User: The target is ribonuclease P protein component from an Acidobacteriota bacterium.

Target sequence: MHGDEPYPLKPQGLPSNHRVRKRRDFERAYEEGKKVVTSEFALFARPNGLVHSRIGITTTRKLGTAVTRNKARRLVREAYRRHRNQIPTGFDFVFVVRSPLLDQKPSGLASILMAAAHQASQETVTA

Starting minibinder: EEEYDEGDLTPLEEAIAYFYILAHQLIQAQKYGLPLSSSARQRALRRLRGYYEQIKAFDAEKGARAFRIYRRVLRLVQ

This is the structural model for those sequences.
């Protein structure tokens, strides 16, 4: 059933320019970023000068097998993707996964990630 | 040599990331007076030194930057 084939103009996942892709940008986030450490992950947030935020997700080999590490990255990426409209823009957000993340339900992880991203992107408020 | 977000830390990246995580945690513990047992603090300081040494061995400029933070942590936590 094809007349004119409209095709989706919007990608489903995160486009590649919304991901931190270069080793030096991960390293700058570690060294310069504001840090929020939870039991599930450490989050580093660094202003990036772009109109959108980017996500980077890293694991250690100590986390487990390659299958386990890939699952951990997917869980974080999905939580971020699903809620990106609520996450501050203009930051590189780099996550270093910690093992308790693997015990979290998707909704719990999303709440933790959202709170951490907001905290890491905030300036100190003068009151 | 660009890597995409496949996400496994290289040995250098692991040392850098965990160095700054541990330094942050030690500074926060001191800043807010949060209890760490003396043994937990000593273990964290040994790990912090270990990561610093790895960074220095891989990259002199990153090592020098990490050294400044390492010395500050030592002075703060006594």

All structures and binding effects discussed here come from computation rather than measurement.

What does the binder swap A17T do? A17 rests against the target's Y30.

Expert: It is expected to reduce affinity sharply. T17 still touches Y30, but binder I16 loses target E27 and binder Y20 loses Y30. A branched, polar side chain may fit poorly here and displace its neighbours on the first helix.

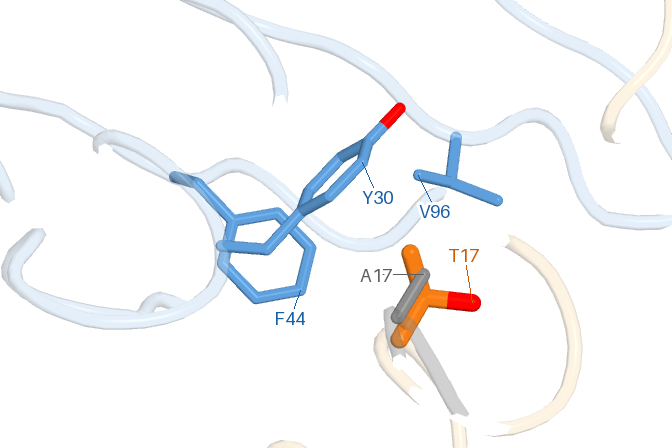
A17T with target Y30, F44 and V96; close-ups show old side chains gray, new ones orange and target residues blue. Dashes in these pictures mark polar contacts in a single prediction; only those that persist from model to model count as bonds in the text.

User: What about Y18V? Y18 lies against target T60.

Expert: The variant is inferior by the score. V18 has no lasting target contact, probably because it is too short to reach T60. Binder K62 also loses its salt bridge to target E31, although the binder's N-terminus gains contacts with target R21.

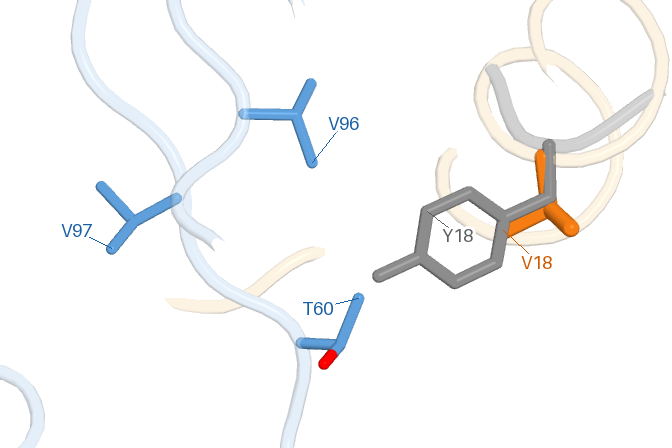
Y18V with target T60, V96 and V97.

User: Take E6K with L9Y. E6 has a backbone hydrogen bond to target R73, while L9 touches target T58 and T59 and pairs backbones with T59.

Expert: The modelled interface deteriorates. K6 makes no stable contact, and Y9 shifts toward target T59, T60 and R61 without the backbone pairing. Binder D8 loses its bonds to T59 and R73. The loop seems disturbed, though either swap could be responsible.

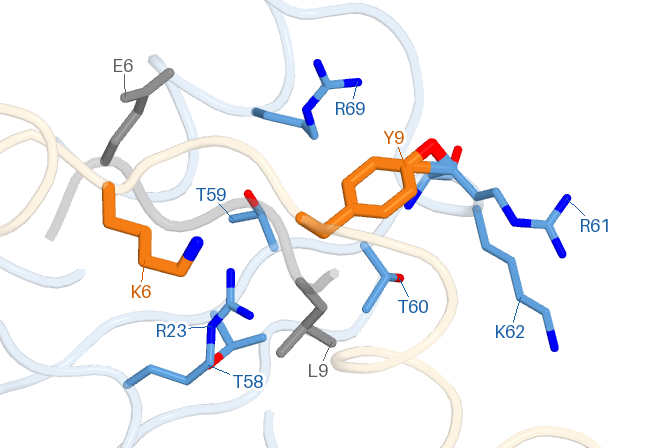
E6K and L9Y with target R23, T58, T59, T60, R61 and R69.

User: And Y18L with R65N? Y18 touches target T60, and R65 forms a salt bridge with target E31.

Expert: Together they are expected to reduce affinity. L18 keeps the T60 contact, but neutral N65 only grazes E31, and binder D8 and L9 lose their hydrogen bonds to target T59. The missing charge pair may matter, but the two swaps cannot be separated.

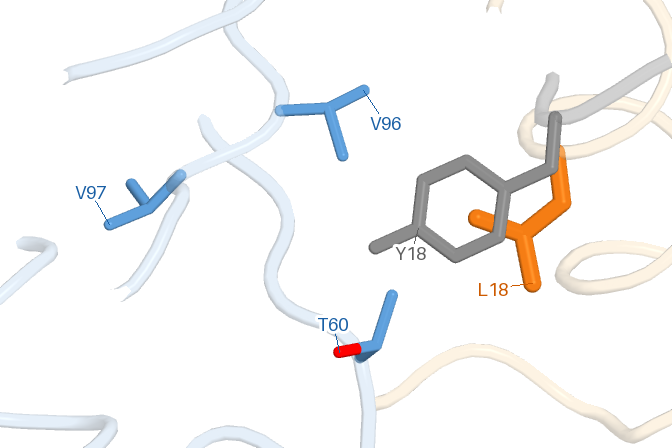
Y18L with target T60, V96 and V97.

User: How does L9Y fare alone, replacing the leucine that lies along target T58 and T59?

Expert: By the score, it is far inferior. Y9 moves onto target T60 and R61 and loses the backbone bond to T59, while binder D8 lets go of T59 and R69. The rigid ring probably cannot fit where leucine does. This swap is harmful without E6K, so the earlier loss need not come from the lysine.

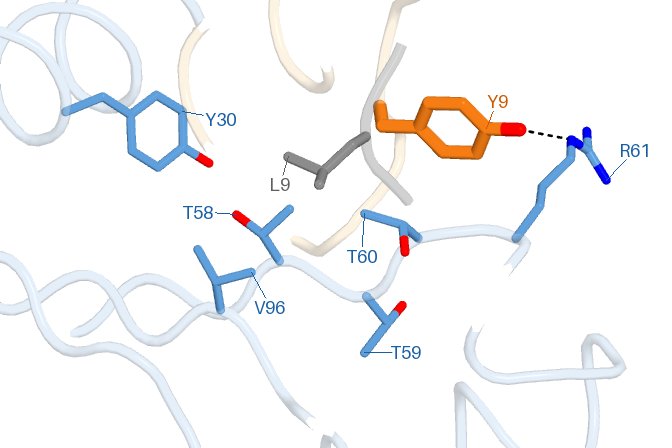
L9Y with target Y30, T58, T59, T60, R61 and V96.

User: What about E2A with L9M? E2 has no regular target partner, and L9 has those same T58 and T59 contacts.

Expert: The modelled interface improves, and this variant becomes the incumbent. A2 also stays free of the target. M9 preserves leucine's contacts and adds target T60 and V96, while binder E13 and E14 gain hydrogen bonds to target Y30 and T60. Flexible methionine plausibly fills the space without displacing the backbone, though E2A may contribute too.

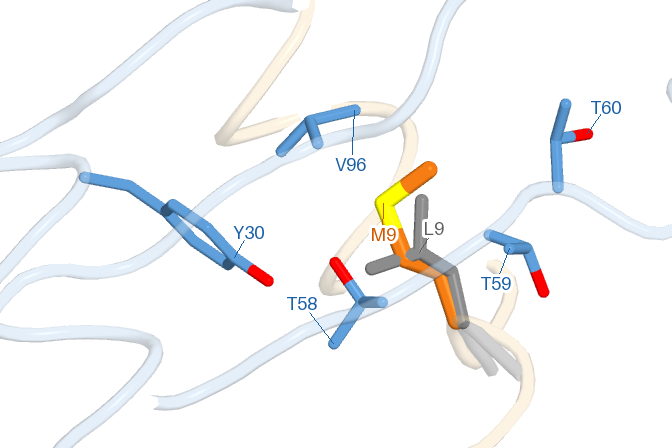
L9M with target Y30, T58, T59, T60 and V96.

User: Now D8L. In the incumbent, D8 hydrogen-bonds to target T59, touches R61 and forms salt bridges with R69 and R73.

Expert: Predicted affinity is about the same, so D8 stays. L8 gives up the polar bonds but lies against target T60, R61 and R69, and binder G7 gains a backbone hydrogen bond to T59. These contacts may compensate, since exposed salt bridges often contribute little net energy.

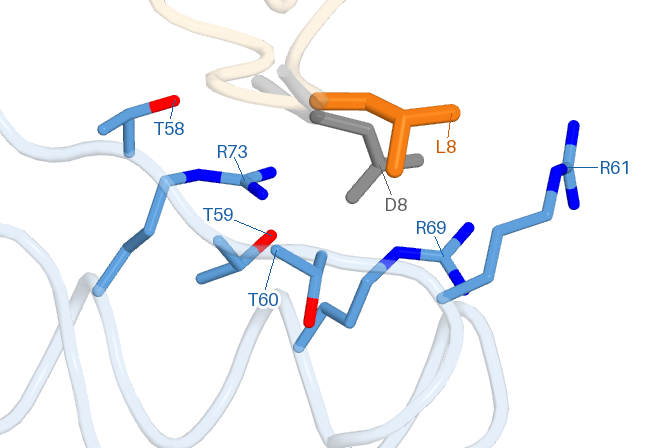
D8L with target T58, T59, T60, R61, R69 and R73.

User: And D5E? D5 sits against target R19 in a salt bridge.

Expert: The score is essentially level, and the incumbent stands. E5 keeps the charge but finds no steady partner, which suggests the R19 bridge is dispensable.

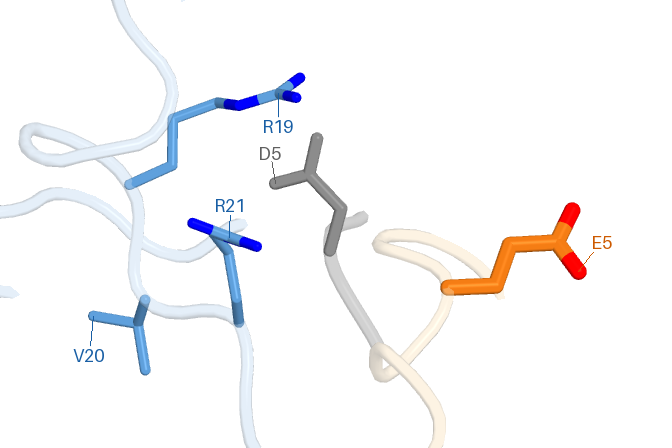
D5E with target R19, V20 and R21.

User: What happens with I21H? I21 nestles against target V37, A42 and F44.

Expert: The modelled interface deteriorates severely. The variant cannot be placed on the target with confidence, so its contacts are unknown. Those three strand residues form a nonpolar patch, which likely suits isoleucine much better than a polar ring.

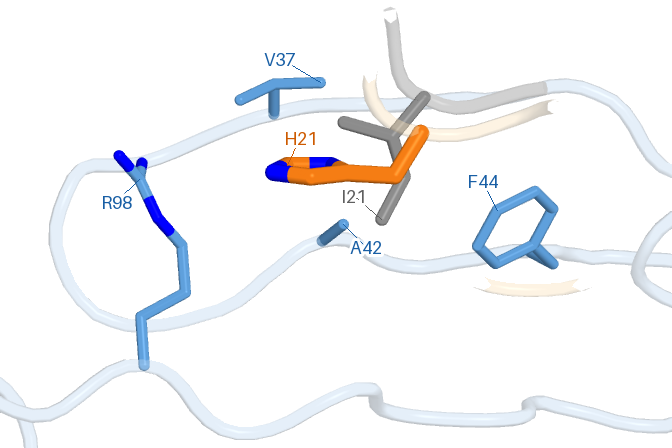
I21H with target V37, A42, F44 and R98.

User: Consider A17V with Y20R. A17 touches target Y30, and Y20 spans target Y30, E31 and K35.

Expert: This pair is inferior by the score. V17 reaches target F44 and V96 as well as Y30. R20 forms a salt bridge with E31, but leaves Y30 and brings its positive charge near K35. Binder E13 and I16 also lose contacts with Y30. Looser packing around that ring could explain the result, and either swap might cause it.

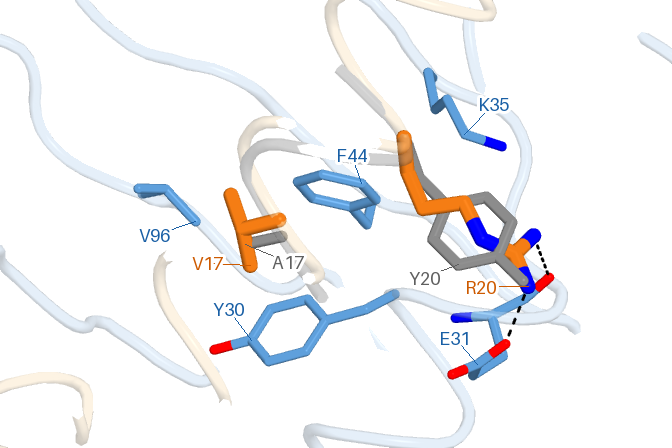
A17V and Y20R with target Y30, E31, K35, F44 and V96.

User: How about T10N with I16L? T10 touches target R23, and I16 touches target E27 and Y30.

Expert: The combination is expected to enhance affinity and becomes the incumbent. N10 only brushes R23, while L16 keeps both partners and adds target E31. Leucine generally favors helices more than isoleucine and may fit this helical face better, but its effect is not isolated from T10N.

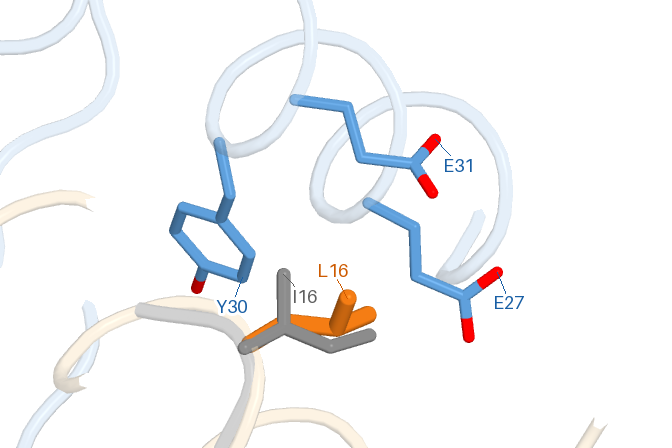
I16L with target E27, Y30 and E31.

User: And I21Q with R65E? I21 covers target V37, A42 and F44, while R65 now touches target E31 and forms a salt bridge with E32.

Expert: The variant is greatly inferior by the score, and no reliable binding arrangement emerges. Glutamine would put a polar group on the nonpolar patch, as histidine would, and E65 would face two acidic residues. Either could be damaging.

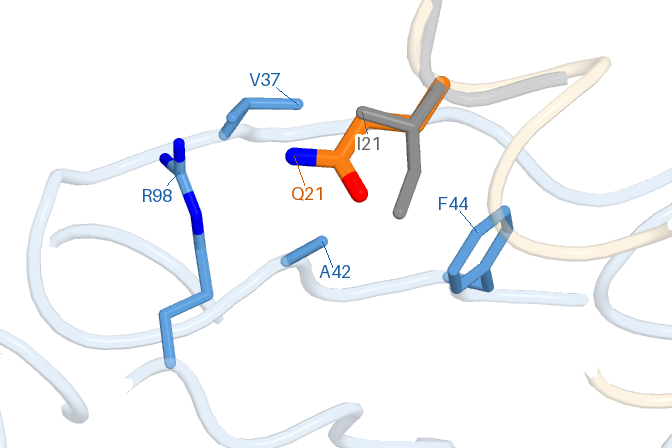
I21Q, overlaid on the earlier design's pose, with target V37, A42, F44 and R98.

User: What does Y4K do? Y4 pairs backbones with target R21 and leans on K22, R23 and F26.

Expert: The modelled interface improves, making this the incumbent. K4 keeps the R21 pairing and the R23 and F26 contacts, and adds a hydrogen bond to target T58. Binder A2 also pairs backbones with R23. A long, slender chain with a hydrogen-bond donor at its tip seems to seat the N-terminus well enough to outweigh the like charge of R23.

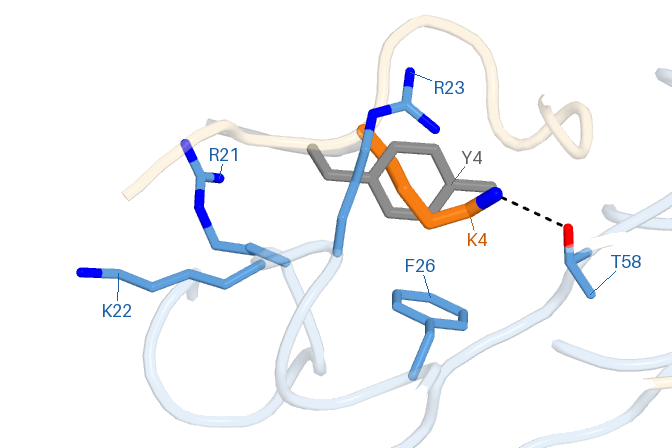
Y4K with target R21, K22, R23, F26 and T58.

User: What about K4R, given that lysine's contacts with target R21, R23, F26 and T58?

Expert: No appreciable change in affinity is expected, and K4 stays. R4 keeps all four partners, so either long, basic side chain appears able to do the job.

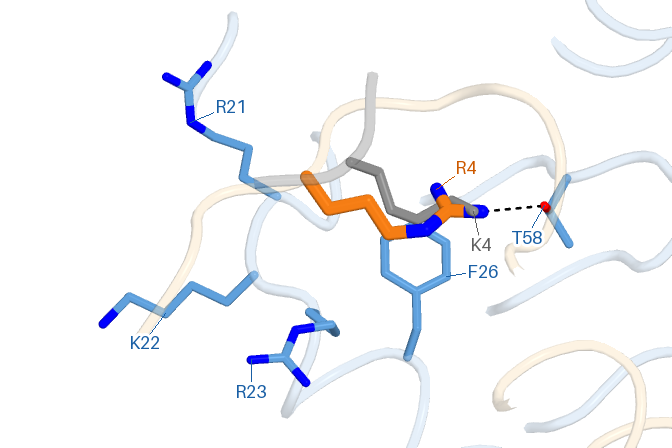
K4R with target R21, K22, R23, F26 and T58.

User: Take D8E with L16K. D8 now bonds to target T59, R61, R69 and R73, and L16 lies across target E27, Y30 and E31.

Expert: A large reduction in affinity is expected. E8 keeps salt bridges to R61 and R69 but loses T59 and R73. K16 gains a salt bridge to E27 but leaves Y30 and E31. Since position 8 tolerates leucine, the lost packing at 16 is a reasonable suspect, though the longer glutamate may also unsettle the loop.

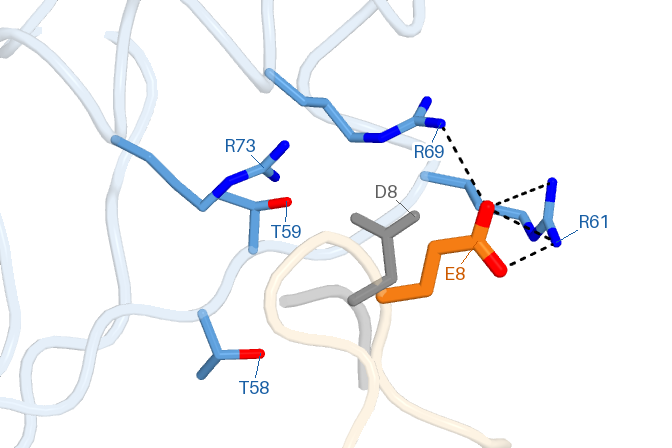
D8E with target T58, T59, R61, R69 and R73.

User: And E13L? E13 forms a salt bridge with target R23, hydrogen-bonds to Y30 and T58, and rests on Y30.

Expert: It comes out inferior by the score. L13 touches target R23, F26, E27 and Y30 but cannot make the polar bonds, and binder A2, E3 and K4 each lose a contact. The carboxylate probably helps organize R23 and the neighbouring N-terminus in a way that nonpolar packing cannot.

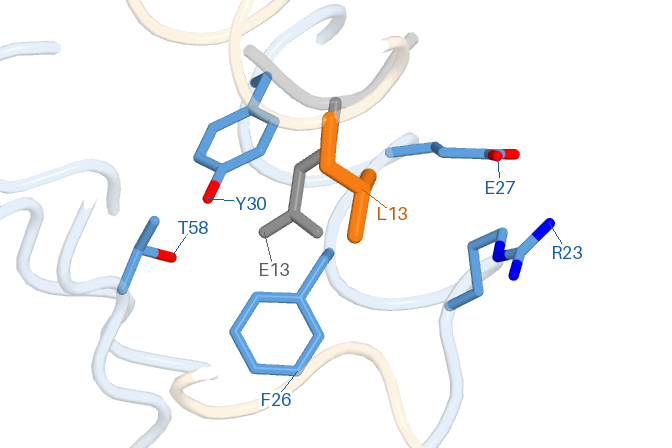
E13L with target R23, F26, E27, Y30 and T58.

User: What about L16E, replacing the leucine against target E27, Y30 and E31?

Expert: The modelled interface deteriorates. E16 loses that packing and places a negative charge near both glutamates. Repulsion likely plays a part, but lysine also leaves Y30, suggesting that this position is better served by nonpolar contact than by either charge.

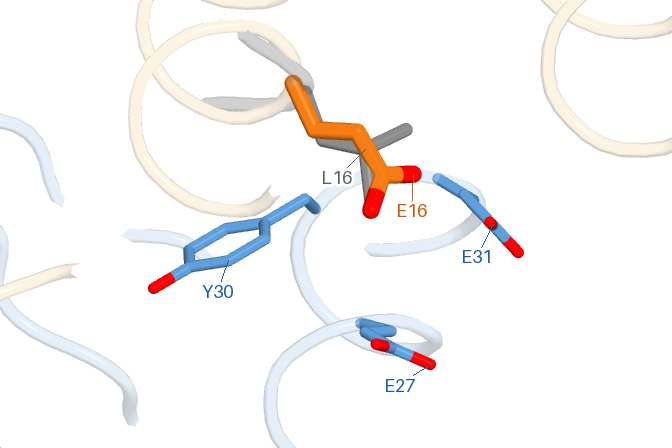
L16E with target E27, Y30 and E31.

User: How about A2D with M9Q? A2 pairs backbones with target R23. M9 touches target T58, T59, T60 and V96 and pairs backbones with T59.

Expert: These swaps are expected to reduce affinity, so the incumbent stands. D2 keeps its backbone bond and touches R23. Q9 hydrogen-bonds to the T59 backbone but packs only against T60, and binder G7 and D8 lose bonds to the target. Glutamine may be too polar to replace methionine, though A2D could share the blame.

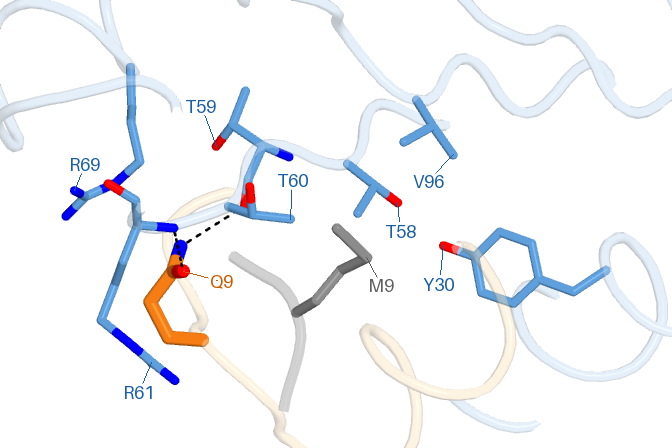
M9Q with target Y30, T58, T59, T60, R61, R69 and V96.

User: Which design is best overall?

Expert: The incumbent carrying E2A, Y4K, L9M, T10N and I16L. It is far superior to the start by the score, and its interface is predicted with confidence.

Final sequence: EAEKDEGDMNPLEEALAYFYILAHQLIQAQKYGLPLSSSARQRALRRLRGYYEQIKAFDAEKGARAFRIYRRVLRLVQ

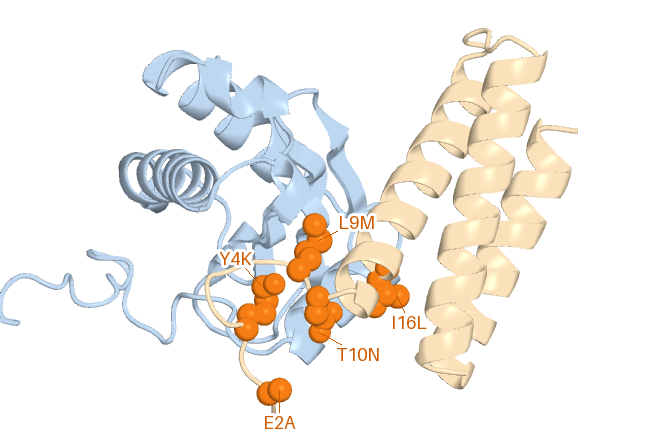
The final complex, with the target pale blue, the binder pale orange and side chains that differ from the start as orange spheres.

User: What does this target want from a binder?

Expert: The predictions favor an extended N-terminal loop that pairs backbones with target R21, R23 and T59. Binder position 4 suits lysine or arginine reaching target T58, and position 9 suits a flexible, nonpolar chain such as methionine near target V96. Position 8 accepts aspartate or leucine.

On the binder's first helix, they favor glutamate at 13 for target R23, Y30 and T58, with leucine at 16, alanine at 17 and tyrosine at 20 around Y30. Tyrosine is preferred to valine at 18, and isoleucine at 21 covers target A42 and F44. Basic residues at binder 62 and 65 complement target E27 and E31, though their individual value is untested.

The predictions argue against tyrosine at 9, leucine at 13, threonine at 17 and polar residues at 21. They also disfavor glutamate at 16 and, less certainly, trading packing on target Y30 for a salt bridge.